User: The target is phosphoribosylformylglycinamidine synthase subunit PurS.

Target sequence: MGRIVVEVMPKPEILDPQGKAVLGSLPRLGFDQFTAVRQGRRFELSVEGPVTQEHLDAARQAADTLLSNPIIEDVVSITAEEA

Starting minibinder: SYEEVEAAKKAAEDALAGYRELKARGASEDEIDAQLVILHDAVLEFSDLSRINGLPEYNKELLMIYAEEMKEAQ

Co-folded model of the target and the binder:
Amino acid sequence: MGRIVVEVMPKPEILDPQGKAVLGSLPRLGFDQFTAVRQGRRFELSVEGPVTQEHLDAARQAADTLLSNPIIEDVVSITAEEA
Amino acid sequence: SYEEVEAAKKAAEDALAGYRELKARGASEDEIDAQLVILHDAVLEFSDLSRINGLPEYNKELLMIYAEEMKEAQ
């Protein structure tokens, strides 16, 4: 069984409120060496059998049209993995 | 459904108005940050639901406004 991993991150010029909230909590918990946190979304798209080029093309289209909003997000990775 | 899209739009609009109100009255950083998380989640839900329901253009205006606010907030 194959799968395609799609990773989506907020655009670097867009404030990431979840990342900001995590960053603000880190010193209180004893982690004071970090200056930024950015949080994204990871999607795992499972397929029957090995990943084909048709699967990758569909995943790119889904990433661009459904899994991300290009106004505020970038698709930073689309990778095929064998299970 | 279109009803879910309209509810998500309203939630995002209300969250944005709430953020602007907190900024305008000089609310604490903690209060503003909590509202920013609510706003982010509502905006993403509106974006996802409108695209799932075949209405990709419907979210563009609000999303562009949100993007400008977040560029300025950074």
């Amino acid at each position: 069984m194959g799968r395609i991993v799609v990773e989506v991150m907020p655009k670097p010029e867009i404030l990431d409120p979840q990342g900001k909230a995590v960053l603000g909590s880190l010193p209180r918990l004893g982690f004071d060496q970090f200056t930024a946190v950015r949080q994204g979304r990871r999607f795992e798209l499972s397929v029957e059998g090995p990943v084909t080029q048709e699967h990758l093309d569909a995943a790119r289209q889904a990433a661009d049209t459904l899994l991300s909003n290009p106004i505020i997000e970038d698709v930073v990775s689309i990778t095929a993995e064998e299970a | 459904s279109y009803e879910e899209v309209e509810a998500a739009k309203k939630a995002a609009e209300d969250a944005l108005a709430g953020y602007r109100e907190l900024k305008a009255r000089g609310a604490s950083e903690d209060e503003i940050d909590a509202q920013l998380v609510i706003l982010h989640d509502a905006v993403l839900e509106f974006s996802d639901l409108s695209r799932i329901n075949g209405l990709p253009e419907y979210n563009k205006e609000l999303l562009m406004i949100y993007a400008e606010e977040m560029k300025e907030a950074q």

All structures and shifts in binding discussed here come from computation, not experiment.

What do the binder changes L44V and R51E do?

Expert: Predicted affinity holds about steady, so the starting design remains the current lead. Both positions lie in helix 2. L44 rests against target R41, which the shorter valine hardly reaches. R51 hydrogen-bonds to the backbone of target D64, T65 and S68, while glutamate only grazes T65 and L66. A new salt bridge from binder E29 to target K20 may offset these losses.

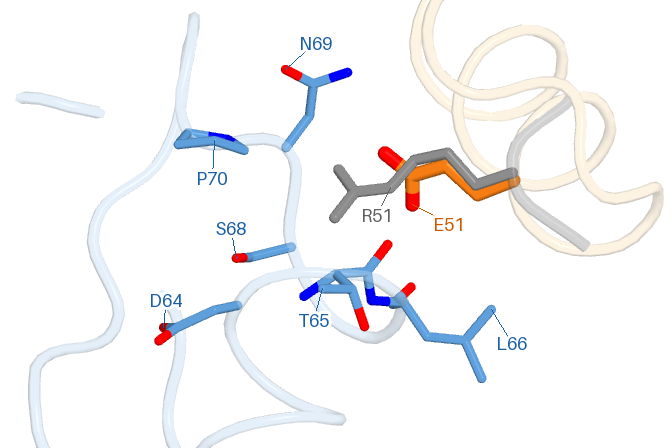
R51E near target D64, T65 and S68, with the old side chain gray, the new one orange and target residues blue. The close-ups each come from a single predicted structure, whose polar contacts are dashed; the text goes by what most predictions agree on, which may be fewer bonds.

User: What about D48N with K71D?

Expert: Predicted affinity falls. Neutralizing D48 in helix 2 removes its salt bridge to target R41. In helix 3, K71 lies against target E13 and I14, whereas aspartate scarcely meets E13 and shares its negative charge. Either change could be responsible.

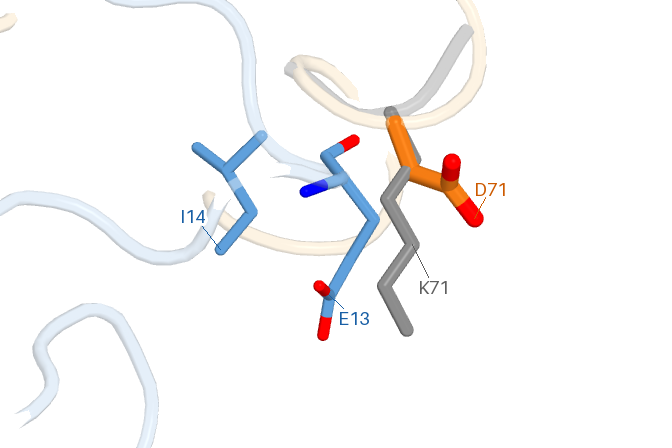
K71D beside target E13 and I14.

User: And L36I with L63W?

Expert: There is a steep fall in predicted affinity. Position 36 still touches target L15 and P17, and position 63, in helix 3, still touches target N69, I71 and I72. However, binder D33, V37 and L44 lose packing, perhaps because the bulky tryptophan or the branched isoleucine shifts helix 2.

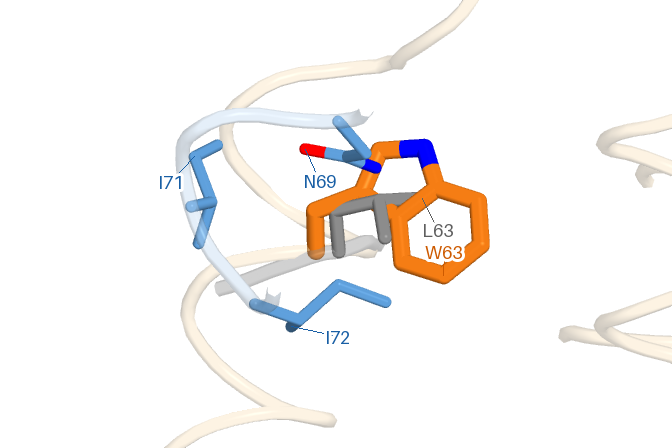
L63W with target N69, I71 and I72.

User: How does the mutant with L36F and R51P fare?

Expert: Predicted affinity falls sharply, and the binder has no reliable modelled position. Proline cannot replace arginine's hydrogen bonds and may distort helix 2, while phenylalanine could crowd target L15 and P17.

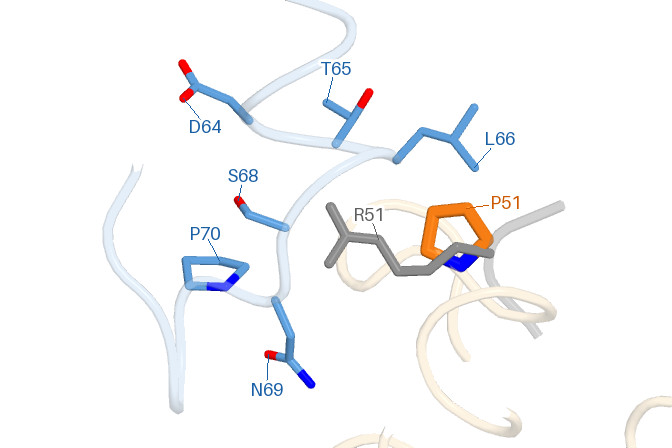
R51P near target D64, T65 and S68.

User: What happens with L63F and M70I?

Expert: This pair brings a large fall in predicted affinity. Of leucine's partners, F63 keeps only target I71. I70, in helix 3, still meets target I14 and L15 but loses methionine's backbone-to-backbone hydrogen bond with L15. Binder N59 and Q74 also lose hydrogen bonds, suggesting that this helix sits less snugly.

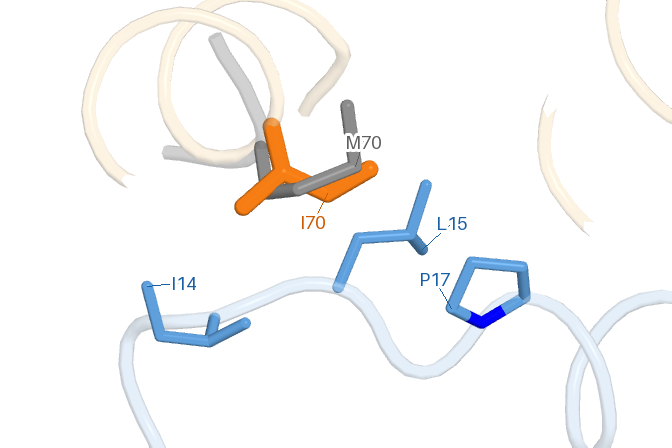
M70I beside target I14, L15 and P17.

User: Suppose R51E is paired with S47N?

Expert: Predicted affinity falls a long way. In helix 2, N47 preserves serine's hydrogen bond to target N69 and adds packing, while E51 again gives up arginine's bonds. Binder N59 loses its bond to N69, and binder L44 and D48 lose their hold on target R41. Since R51E was tolerated alongside L44V, crowding by asparagine is the likelier cause, though S47N is not tested alone.

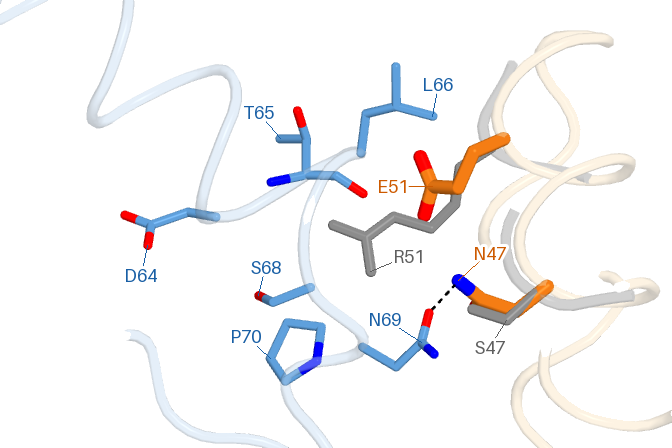
S47N and R51E near target T65, S68 and N69.

User: What comes of L63I and Q74N?

Expert: Predicted affinity is essentially unchanged, and the current lead stays. I63 gives up target N69 but retains I71 and I72. At the binder's C-terminus, N74 keeps contact with target L15 and the P12 backbone, trading glutamine's hydrogen bond to R38 for one to the E13 backbone. Both changes conserve the chemistry, which may explain the tolerance.

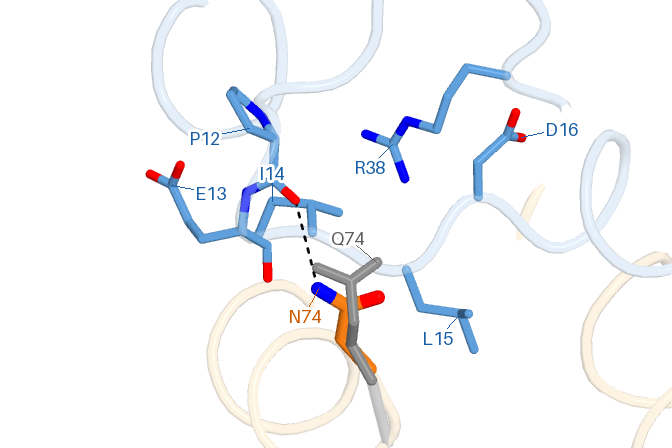
Q74N among target P12, E13, L15 and R38.

User: How about H40F with N59Q?

Expert: Predicted affinity falls heavily. In helix 2, F40 keeps histidine's contact with target P17 and adds Q18. In helix 3, Q59 still hydrogen-bonds to target N69. Binder K60 comes away from target I71, but the contacts hardly explain so large an effect.

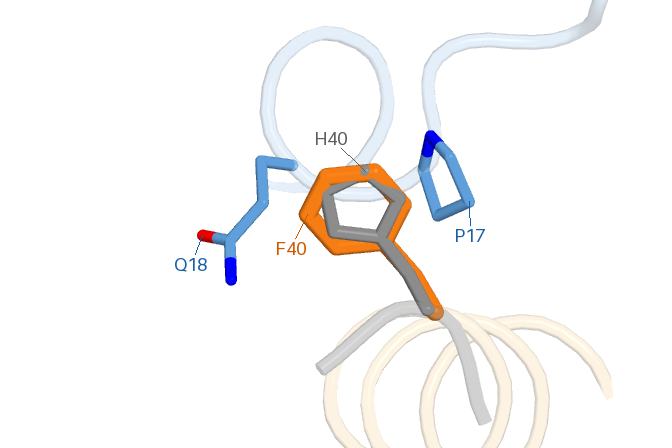
H40F beside target P17 and Q18.

User: What do L36E and R51H do together?

Expert: Predicted affinity rises, making this mutant the current lead. E36 retains leucine's packing on target L15 and P17, and its negative charge adds a salt bridge to K20. H51 exchanges arginine's backbone bonds for packing against target N69. The new bridge is a plausible contributor, but neither change is isolated.

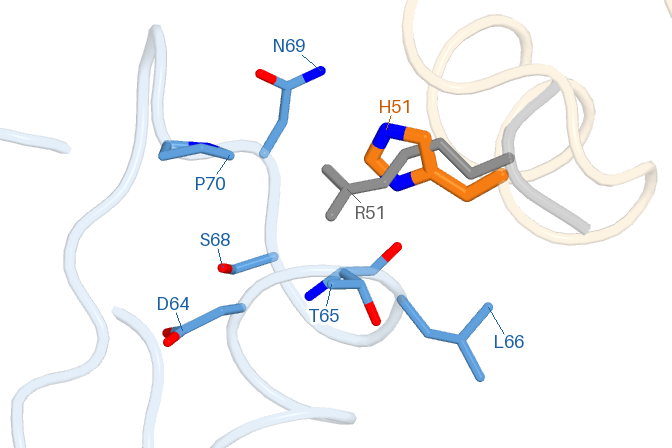
R51H near target T65, S68 and N69.

User: On that background, what about A67D and Q74L?

Expert: The result is a sharp fall in predicted affinity, with no dependable binding mode. A67, in helix 3, sits just at the edge of target I14, I71 and I72, a greasy patch likely to disfavor a charge. Leucine at 74 also lacks the polar side chain with which glutamine can bond to the target's P12 backbone.

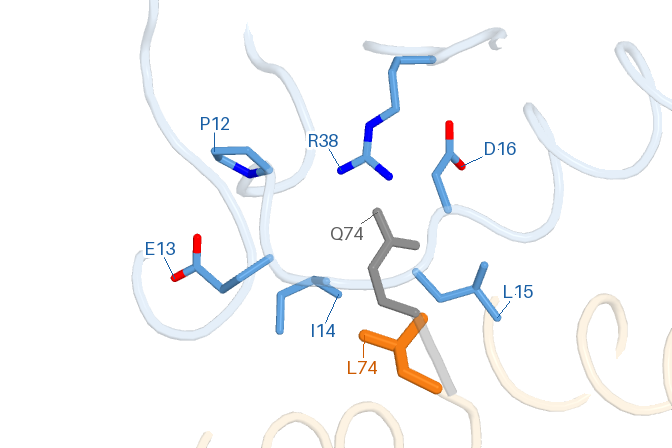
Q74L, overlaid on the current lead's pose, near target P12, E13 and L15.

User: And A67V with M70A?

Expert: Predicted affinity falls markedly, and the complex cannot be modelled with confidence. Alanine removes most of the side chain that M70 lays against target I14 and L15, while valine adds branching where A67 may have little room.

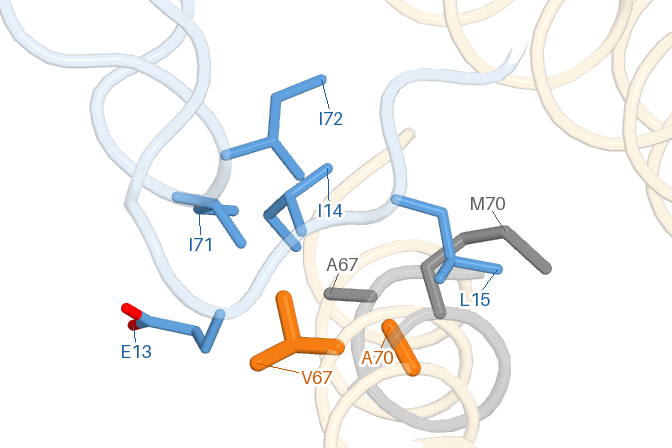
A67V and M70A near target I14, L15, I71 and I72.

User: What is the effect of L63Y and A67R?

Expert: Predicted affinity falls far below the current lead's, and the binder's placement is uncertain. Both changes put larger, more polar side chains opposite target I71 and I72, where leucine and alanine presumably fit better.

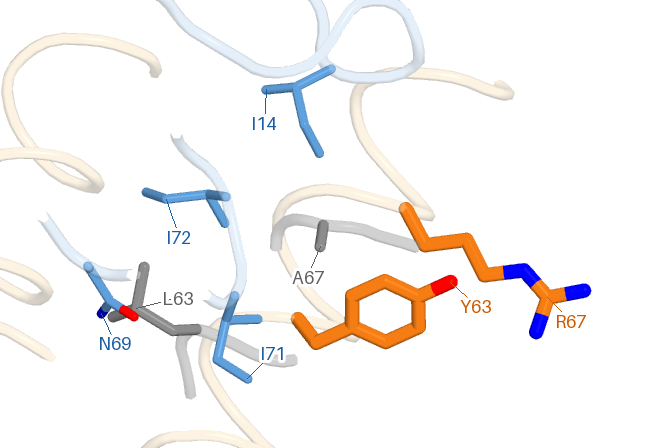
L63Y and A67R near target I14, N69, I71 and I72.

User: What about L44W with A67Q?

Expert: Predicted affinity falls substantially. W44 leaves target R41 for P10, I14, I72 and E73, hydrogen-bonding to the last. Q67 fills in against target I14 and I71 and bonds to E13 and the I71 backbone. Yet binder E36 loses target P17, and binder M70 loses its backbone bond to L15. The added bulk seems to make new contacts by displacing existing ones.

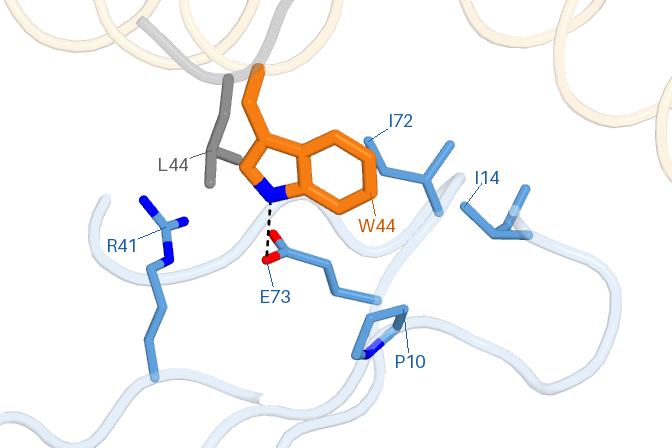
L44W among target P10, I14, R41, I72 and E73.

User: How do H51L and A67I fare?

Expert: Predicted affinity falls. L51 rests on target N69 as histidine does, and I67 presses against target I14, I71 and I72, which alanine only brushes. That looks like a good hydrophobic match, so the contacts leave the decline unexplained.

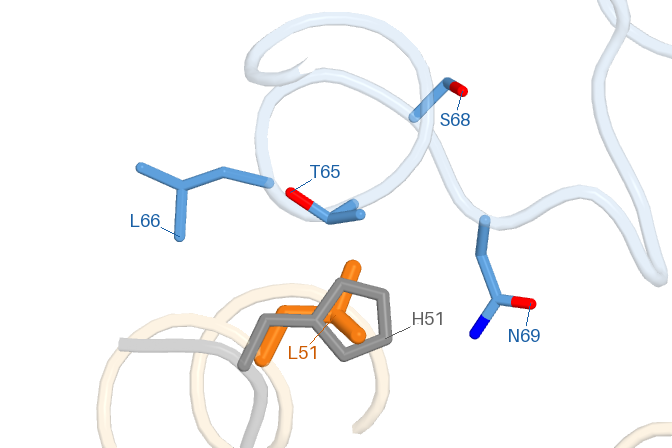
H51L near target L66, S68 and N69.

User: And H51L with E36A?

Expert: Here predicted affinity rises, and this mutant becomes the current lead. A36 keeps target P17 but gives up L15 and the salt bridge to K20. Binder E29 now bridges to K20, and binder D33 packs against it. L51 moves from histidine's partner, target N69, to L66, a natural hydrophobic pairing. Neither change earns sole credit, but the result points to A67I as the likely liability in the previous mutant.

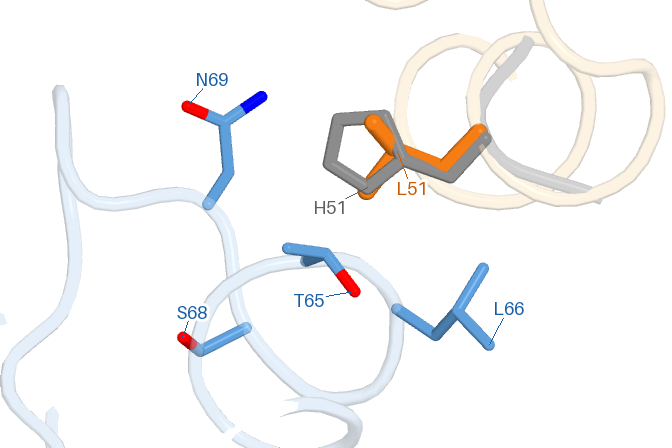
H51L beside target T65, L66 and N69.

User: What do E29K and N59S do?

Expert: Predicted affinity falls. Reversing the charge at 29, in helix 2, replaces the salt bridge to target K20 with like charges that barely meet. S59 appears too short to maintain asparagine's hydrogen bond to target N69. Either loss could matter.

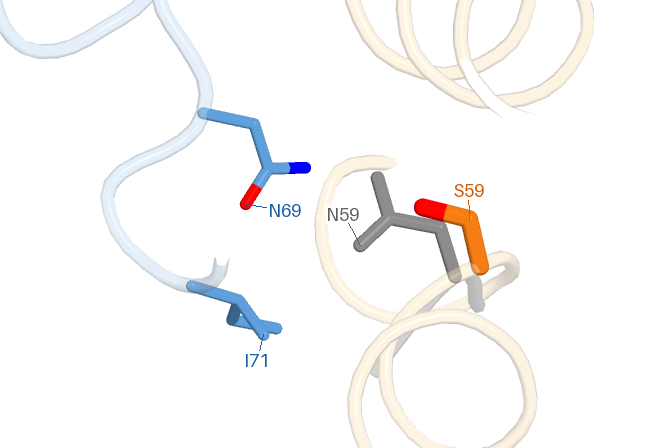
N59S near target N69 and I71.

User: Which design comes out best, and what does this target want?

Expert: The best predicted binder is the mutant from E36A and H51L, which differs from the start by L36A and R51L and has a confidently modelled interface.

Final sequence: SYEEVEAAKKAAEDALAGYRELKARGASEDEIDAQAVILHDAVLEFSDLSLINGLPEYNKELLMIYAEEMKEAQ

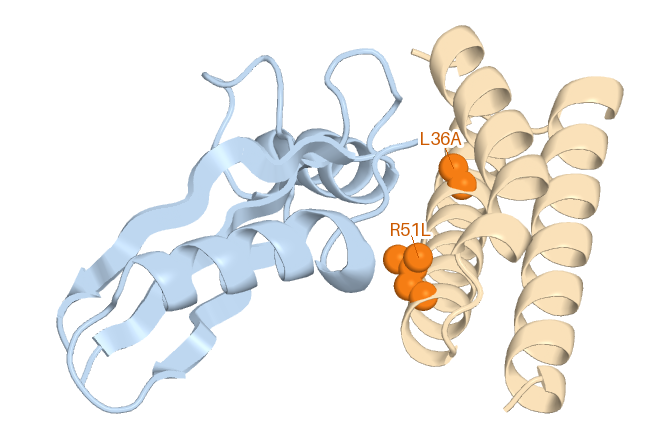
The final complex, with the target pale blue, the binder pale orange and side chains that differ from the start as orange spheres.

Because the changes come in pairs, preferences at single positions are inferences. The predictions favor closely fitting hydrophobic side chains on helix 3: leucine or isoleucine at 63 against target I71 and I72, supported by binder M64 and Y66, and methionine at 70 against target I14 and L15, with its backbone bond intact. Position 67 does best as alanine, since every mutant enlarging it fares worse.

On helix 2, they favor acidic E29 and D33 facing target K20, and D48 facing target R41 beside a modest aliphatic residue at 44. Binder A36, V37 and H40 cover target P17, and leucine at 51 meets target L66, with arginine's hydrogen bonds apparently dispensable. Binder S47 and N59 supply compact polar partners for target N69, and an amide at 74 suits the target backbone around P12.

The predictions disfavor aromatics at 63, added bulk at 44, 47 or 67, proline within helix 2, and like charges opposite target K20 or E13. Extra contacts appear to be of little use when they disturb the existing fit.